The target is glycine cleavage system H protein.

Target sequence: MRELANPWHQEYQGRVVVLSLTTEAQRILGPVEYWDLPEVGAKVVSNQPLIVVMAKWRYTDLTLPVNGTVVARNPRAVGWAERGATDWILRIECN

Starting minibinder: NKERKKEAIRAVKKFERNLKRFEKFLLKAAKEKGISQKVVDRRMDKAQRPGYDELRAKGYDSLLV

In silico complex, binder last:
């Protein structure tokens, strides 16, 4: 993730962070075609490239900005679909 | 009938083209970043399964017979 140094917009509600792509990350990637996201309940660590995104301009892996447990995935983001929206992607309960 | 068959062929070809592009990316990342083939295979399987399920749900697999 060399050209996407900080792709995540983070909005906190207590210990839960809601993750979405920043406007700049959306511009660099283009419309996302496929998300490979961790499952709900998965433990995640910030130093591992746990996410793969296949988008119009870039295919890349992404690390998460936090350690925690995935508590929700936006069903509109999971799997194959063309996404042009700024919708949230993951909710993670931070350690 | 005939128009539905053309639609199905286009949908399957588009999906298979996207899978080939994704596989090429994963193999390049594996070579450059030392990612194991087992991880590549797992990610390919995770991408393939829901895509083919959607094509079947639309009835496209039966139209290609």
């Amino acid at each position: 993730m060399r050209e996407l140094a900080n792709p995540w917009h983070q909005e906190y509600q207590g210990r839960v962070v809601v993750l979405s792509l920043t406007t700049e990350a959306q511009r660099i990637l283009g419309p996302v075609e496929y998300w490979d996201l961790p499952e709900v309940g998965a433990k995640v660590v910030s130093n591992q490239p746990l996410i793969v995104v296949m988008a119009k301009w870039r295919y890349t892996d992404l690390t998460l900005p936090v350690n925690g447990t995935v508590v929700a995935r936006n069903p509109r983001a999971v799997g194959w679909a063309e996404r042009g929206a700024t919708d949230w992607i993951l909710r993670i309960e931070c350690n | 009938n005939k128009e539905r068959k053309k639609e199905a062929i286009r949908a399957v070809k588009k999906f298979e083209r996207n899978l080939k592009r994704f596989e090429k990316f994963l193999l390049k990342a594996a070579k450059e970043k030392g990612i194991s083939q087992k991880v590549v295979d797992r990610r390919m399987d995770k991408a393939q399964r829901p895509g083919y399920d959607e094509l079947r749900a639309k009835g496209y697999d039966s139209l290609l017979v």

Every structure and outcome here reflects a computed prediction of the interface, with nothing measured at the bench.

The first mutant is F25R, on helix 1 of the binder, where Phe25 rests against the target's Val52, Tyr59 and Thr60. When F25R is modeled, the complex is greatly stabilized, and this becomes the current lead. Arg25 lies along target Met54 and Tyr59 and hydrogen-bonds to the backbone of Ala55 and Lys56. The binder shifts, bringing its Phe22, Leu26 and Ala29 onto target Tyr59 and giving up contacts that include its Lys33 salt bridge to target Asp61. Arginine probably fits because its stem can pack while its tip reaches backbone carbonyls.

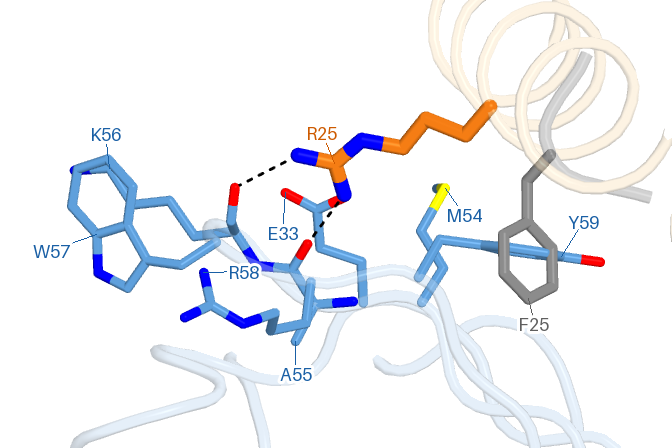
F25R near target Met54, Ala55, Lys56 and Tyr59, with the old side chain gray, the new one orange and target residues blue. These views use one predicted model apiece and draw its polar contacts as dashes; some don't hold up in repeat predictions, and the text doesn't count them.

Next come R21N, R25H, A29Y and R43K. Besides the Arg25 site, these involve Arg21's salt bridge to target Glu33, Ala29's contact with target Tyr59, and Arg43 on helix 2, which touches target Val52 and pairs with Asp61. The prediction is a large regression from the current lead. No reliable bound arrangement emerges, so the damage can't be traced to any one mutation.

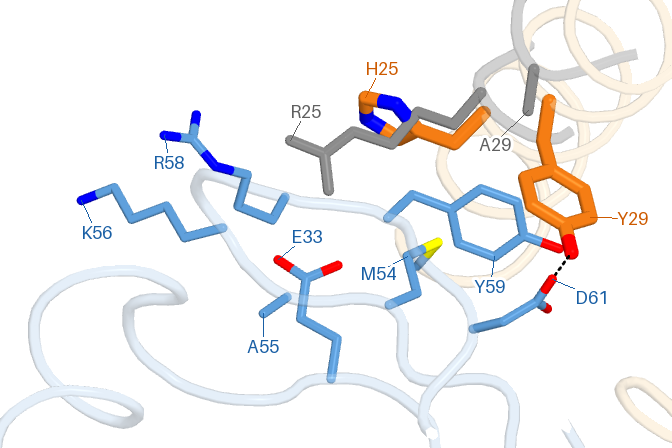
R25H and A29Y, with target Met54, Ala55, Lys56 and Tyr59.

N18D, R21K and R25M all fall on helix 1, where Asn18 touches target Trp80, Arg21 pairs with target Glu33, and Arg25 reaches the target backbone. Predicted affinity turns out lower. Asp18 and Lys21 keep their predecessors' partners, and Met25 still lies against target Met54 and Tyr59. Methionine cannot donate the hydrogen bonds that arginine did, which is the likeliest cost.

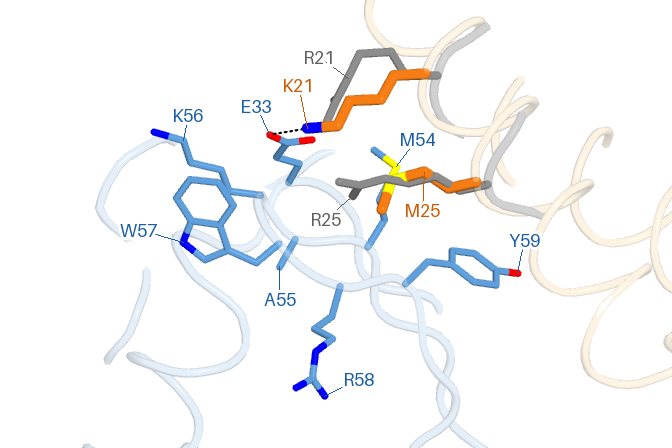
R25M and R21K beside target Glu33, Met54 and Tyr59.

Another mutant combines R21H, R25K, R43E and K46N. The three arginines engage the target's Glu33, Ala55–Lys56 backbone and Asp61 respectively, while Lys46 pairs with target Asp36. With these in place, the modeled binder falls far short of the current lead and has no dependable placement. Removing positive charge opposite acidic residues, and putting a glutamate near target Asp61, is a plausible cause.

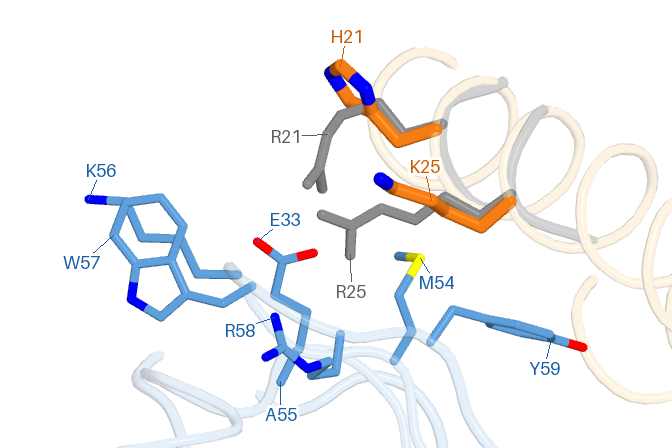
R25K and R21H overlaid on the earlier pose, near target Glu33, Met54 and Tyr59.

K46R changes only the helix 2 lysine, which pairs with target Asp36 and makes a backbone hydrogen bond to target Tyr34. Swapping it in is predicted to give a stronger binder, and it joins the current lead. Arg46 keeps those interactions, packs against target Asp36, and adds a salt bridge to Glu39 and a hydrogen bond to the Leu37 backbone. The broad guanidinium group seems to span this acidic patch better than a single amine.

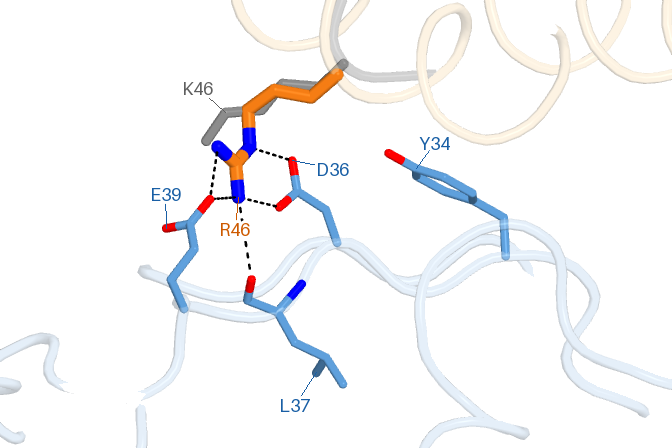
K46R with target Tyr34, Asp36, Leu37 and Glu39.

Further along helix 2, E54Q neutralizes a glutamate that has no lasting contact with the target. In the model, the stability of the complex is essentially unaffected, and the lead keeps Glu54. The glutamine finds no steady partner either, which probably explains the indifference.

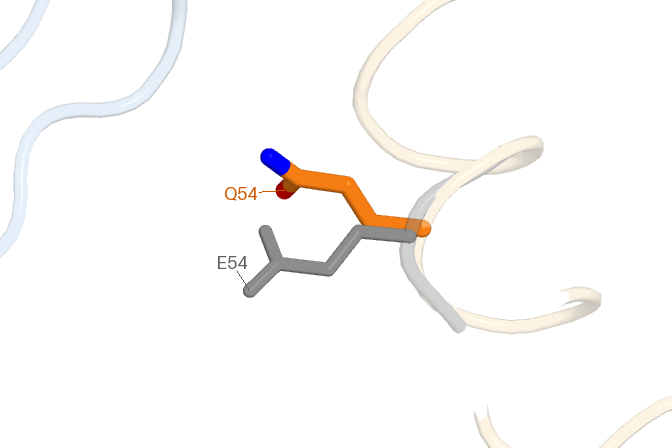
E54Q, with no target residue near enough to draw.

R25V puts a short, branched side chain in place of the arginine bonded to the backbone of target Ala55 and Lys56. It registers as a computed step back from the current lead. Val25 touches target Val52, Tyr59 and Thr60, as the original phenylalanine did, and binder Arg46 loses its bridge to target Glu39. This single mutation suggests that hydrophobic packing alone can't replace arginine's reach and hydrogen bonding.

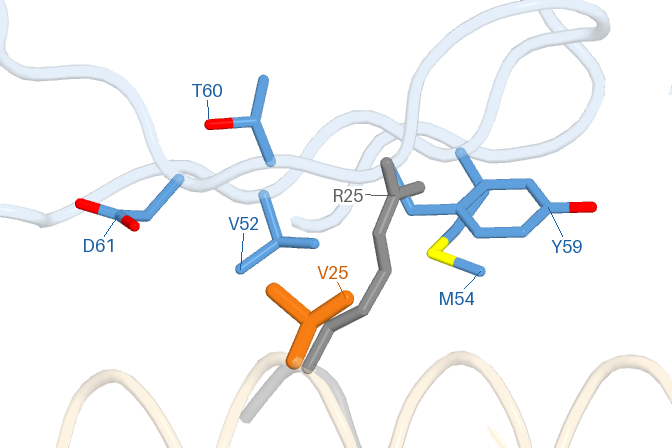
R25V near target Val52, Tyr59 and Thr60, with the old binder overlaid on the new pose.

F15M, N18M, R25V and L26F rework helix 1, where Phe15 and Asn18 lean on target Trp80, and Arg25 and Leu26 on target Tyr59. Computed affinity comes out far lower, with no trustworthy complex to inspect. R25V alone does less harm, so the other mutations probably add to the damage.

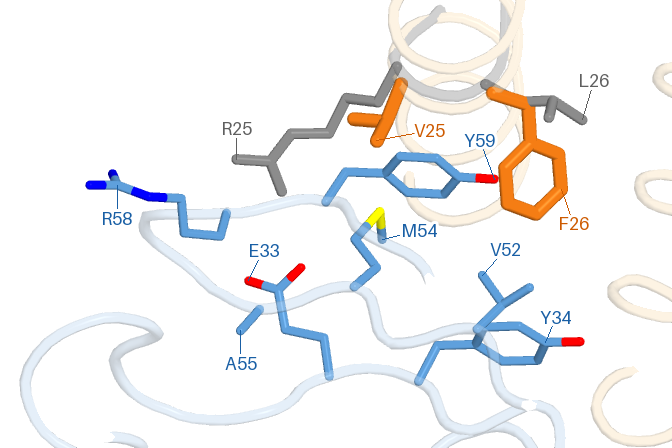
R25V and L26F overlaid on the earlier pose, by target Val52, Met54 and Tyr59.

N18D and R21K return, now with P50H. Asn18 contacts target Trp80, Arg21 pairs with target Glu33, and Pro50 on helix 2 only grazes that same tryptophan. With this trio in place, the binder is predicted to outbind the current lead, and all three carry forward.

Asp18 stays on target Trp80, while Lys21 keeps the salt bridge and adds target Met54. His50 hydrogen-bonds to target Tyr34 and nestles against it, Asp36 and Gly79. Binder Glu54 now reaches target Trp80, though Arg46 loses its backbone bond to target Tyr34. The histidine's contacts and the removal of a proline from a helix are attractive explanations, but P50H isn't tested alone.

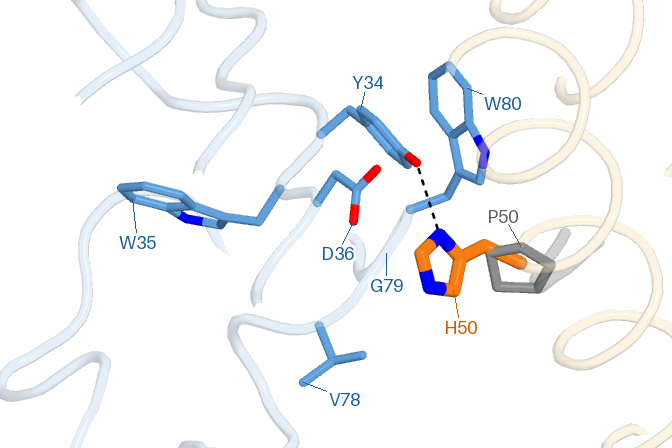
P50H among target Tyr34, Asp36, Gly79 and Trp80.

K21N, R25E and R43W replace three basic residues: Lys21 opposite target Glu33, Arg25 at the target backbone, and Arg43, which now hydrogen-bonds to target Tyr59 as well as meeting Val52 and Asp61. Swapping them in is expected to leave a much weaker binder. The model settles on no convincing complex, perhaps because the binder no longer complements the target's carboxylates and carbonyls.

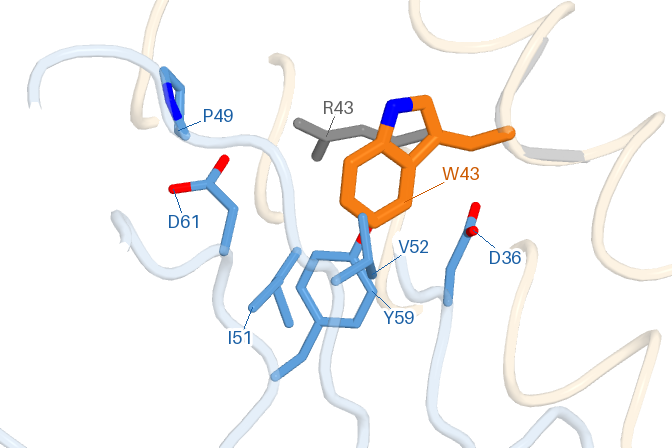
R43W overlaid on the earlier pose, near target Val52, Tyr59 and Asp61.

A47F enlarges a helix 2 alanine that sits against target Tyr34 and Trp80 and hydrogen-bonds to them through its backbone. When A47F is modeled, the complex is severely destabilized and the binder's position becomes uncertain. Alanine probably lets the helix approach these rings closely, leaving no room for a phenyl group.

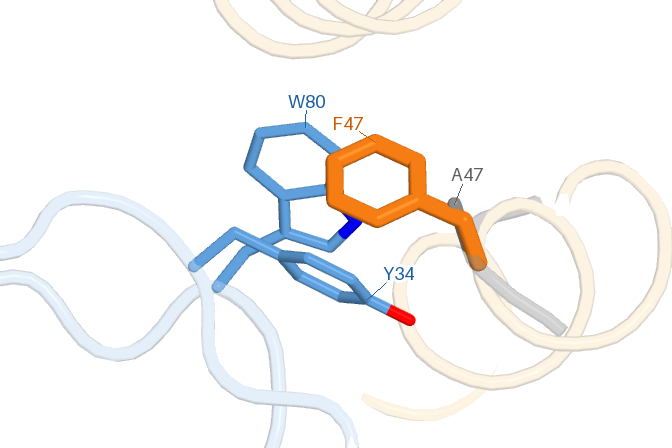
A47F overlaid on the earlier pose, with target Tyr34 and Trp80.

R25K, R43M and A47L alter the residues facing the target's Ala55–Lys56 backbone, Asp61 and Tyr34–Trp80 pair, respectively. The result is a steep predicted drop from the current lead, without a credible binding geometry. Crowding by leucine would agree with A47F, but losing either arginine could matter too.

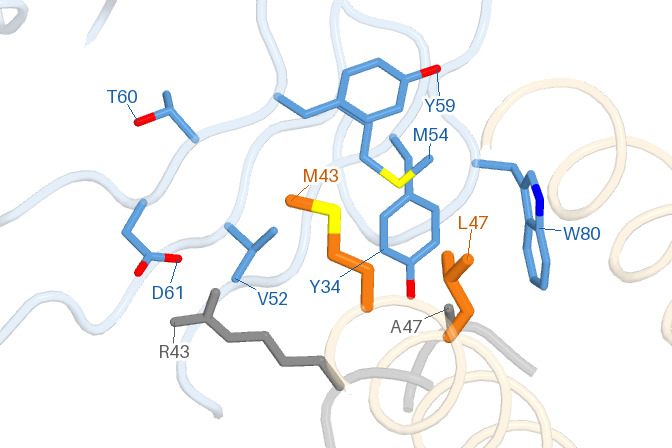
R43M and A47L with target Tyr34, Val52, Asp61 and Trp80.

In the mutant carrying K14E, F22H and R43Q, the original Lys14 has no steady partner. Phe22 is surrounded by target Tyr34, Val52, Met54, Tyr59 and Trp80, and Arg43 bridges to target Asp61. Modeled affinity turns out much lower, and no clear binding mode remains. A polar ring in the hydrophobic center and a missing salt bridge are both reasonable suspects.

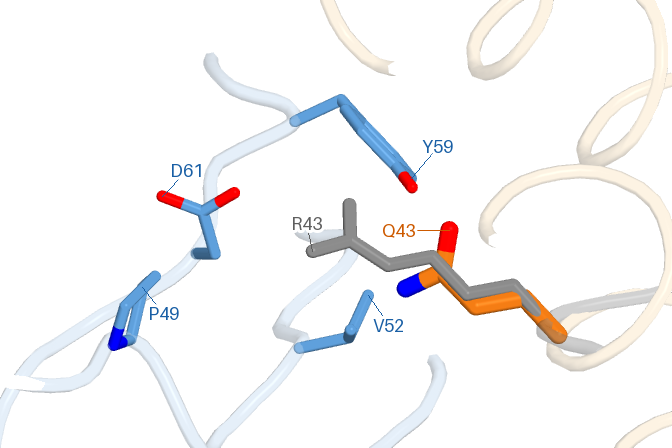
R43Q overlaid on the earlier pose, beside target Val52, Tyr59 and Asp61.

L19H, L26Y and R43Y introduce rings where Leu19 brushes target Trp80, Leu26 rests on target Tyr59, and Arg43 links target Tyr59 and Asp61. With these in place, the binder appears in the prediction to trail the current lead by a wide margin. It can't be placed with confidence, so the effects of added bulk and lost charge remain guesses.

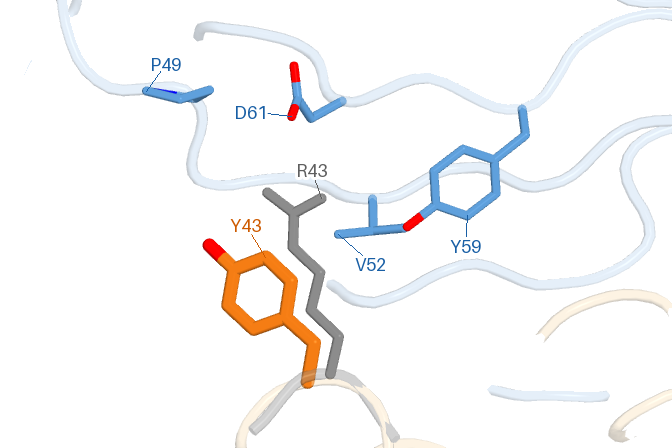
R43Y overlaid on the earlier pose, among target Pro49, Val52, Tyr59 and Asp61.

F22L trims the helix 1 residue lying among target Tyr34, Val52, Met54, Tyr59 and Trp80. This swap is predicted to leave a weaker binder. Leu22 no longer reaches target Val52 or Tyr59, and the binder's Arg25 and Arg43 lose their hydrogen bonds to target Lys56 and Tyr59, respectively. The full ring apparently both fills the site and helps seat the surrounding polar contacts.

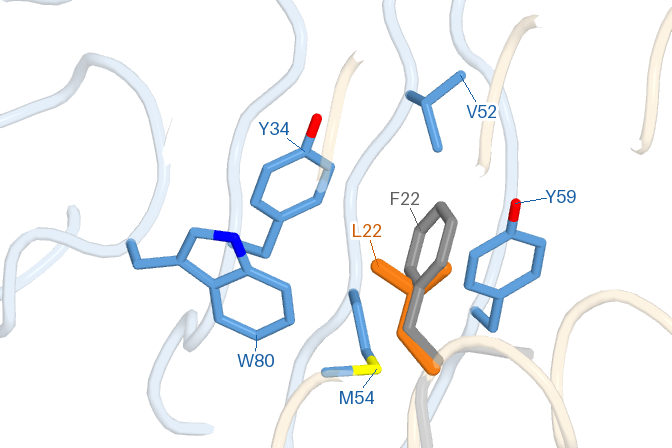
F22L with target Tyr34, Val52, Met54, Tyr59 and Trp80.

E16K, E54Q, D61G and S62Q come as a set. The binder's Glu16 on helix 1 and its loop residues Asp61 and Ser62 make no sustained contact, while Glu54 touches target Trp80 and hydrogen-bonds to its backbone. When the set is modeled, the complex is stabilized, and this mutant becomes the current lead.

Gln54 keeps the same contacts, the other three positions still lack partners, and binder Lys58 gains a salt bridge to target Glu82. Making the binder less negative may suit this acidic surface. E54Q alone makes little difference in the earlier background, and no single mutation can take the credit here.

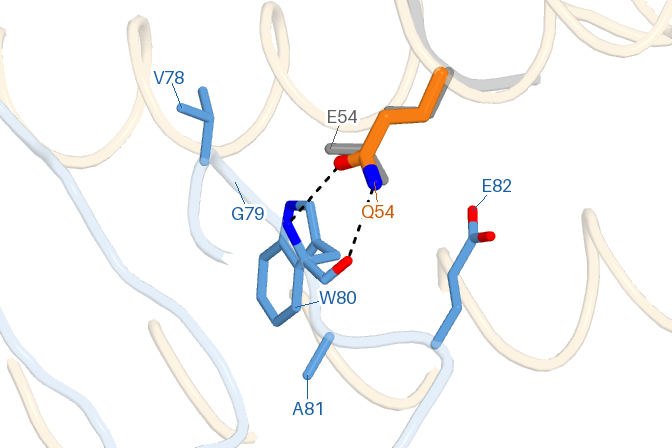
E54Q near target Gly79, Trp80 and Glu82.

L19V, L26M, A47Y and K58Y span both helices. Leu19 skims target Trp80, Leu26 meets target Tyr59, Ala47 bonds to target Tyr34 and Trp80, and Lys58 pairs with target Glu82. The computed result is a major regression from the current lead.

Met26 still touches target Tyr59 and Tyr47 touches target Tyr34, but position 47 loses its backbone hydrogen bonds, and Val19 and Tyr58 have no steady partners. Binder Phe22 leaves target Trp80, and Arg46 ends up near the like-charged target Arg73. New contacts, such as binder Lys33 with target Asp61, don't compensate. The tyrosine may be wedging the helix away, in line with A47F.

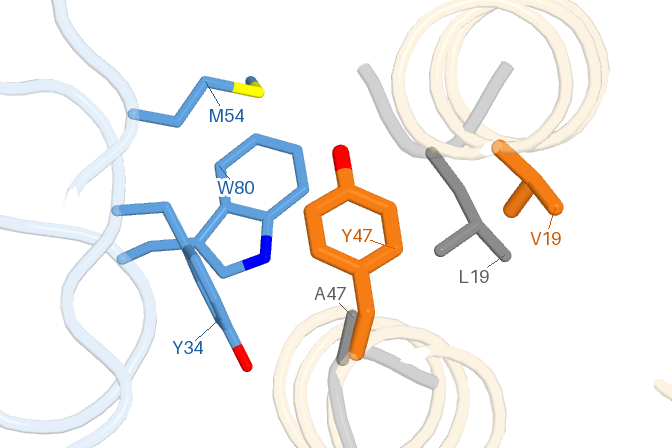
A47Y and L19V with target Tyr34, Met54 and Trp80.

F15W, Q54H and K58E change Phe15 and Gln54, both against target Trp80, and the lysine paired with target Glu82. Predicted affinity ends up lower. Trp15 maintains its contact, but His54 loses the hydrogen bond and hardly reaches the target tryptophan, and Glu58 forms no salt bridge. Those polar losses are the likely cause.

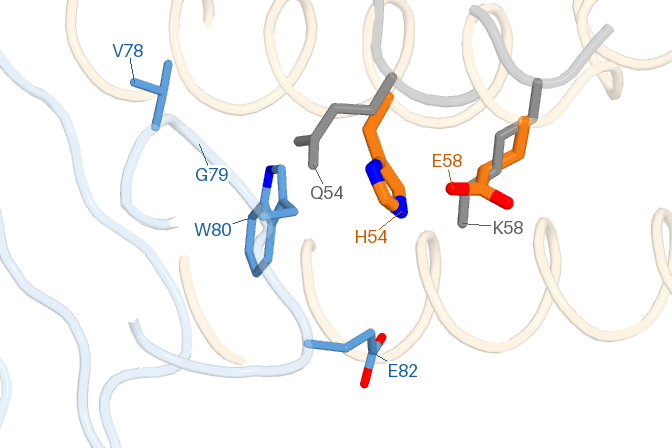
Q54H and K58E near target Gly79, Trp80 and Glu82.

The best design overall carries E16K, N18D, R21K, F25R, K46R, P50H, E54Q, D61G and S62Q. It is predicted to bind far better than the starting minibinder, with a confidently modeled interface.

Final sequence: NKERKKEAIRAVKKFKRDLKKFEKRLLKAAKEKGISQKVVDRRMDRAQRHGYDQLRAKGYGQLLV

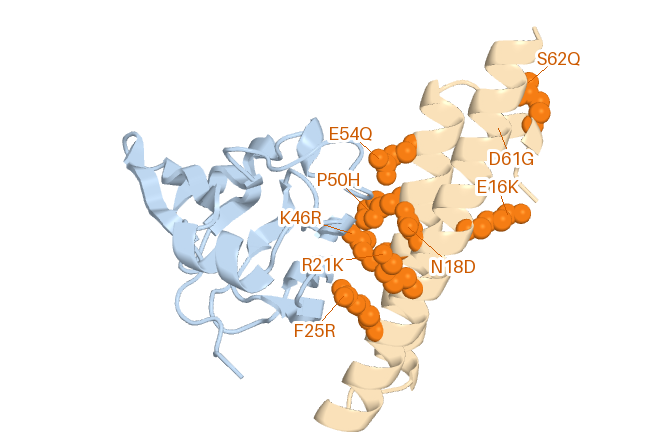
The whole final complex, with the target pale blue, the binder pale orange and side chains that differ from the start as orange spheres.

For this target, the predictions favor a snug hydrophobic center ringed by basic and hydrogen-bonding side chains. Single mutations give the clearest evidence. Binder position 22 prefers phenylalanine to leucine in the patch formed by target Tyr34, Val52, Met54, Tyr59 and Trp80, while position 47 does best as a small alanine. Arginine is favored at 25, where it reaches the backbone of target Ala55 and Lys56, and at 46, where it spans target Asp36 and Glu39.

The remaining preferences rest on grouped mutations and are less certain. Every mutant replacing binder Arg43 fares far worse, though it is never changed alone. The favored design sets that arginine against target Asp61, Lys21 against target Glu33 and Lys58 against target Glu82. Its His50 and Gln54 hydrogen-bond to target Tyr34 and the Trp80 backbone, its Phe15 and Asp18 cover target Trp80, and its Leu26 and Ala29 flank target Tyr59. The predictions argue against bulk at 47, a smaller side chain at 22, a purely hydrophobic one at 25, and removing or reversing the positive charges that face the target's acidic residues.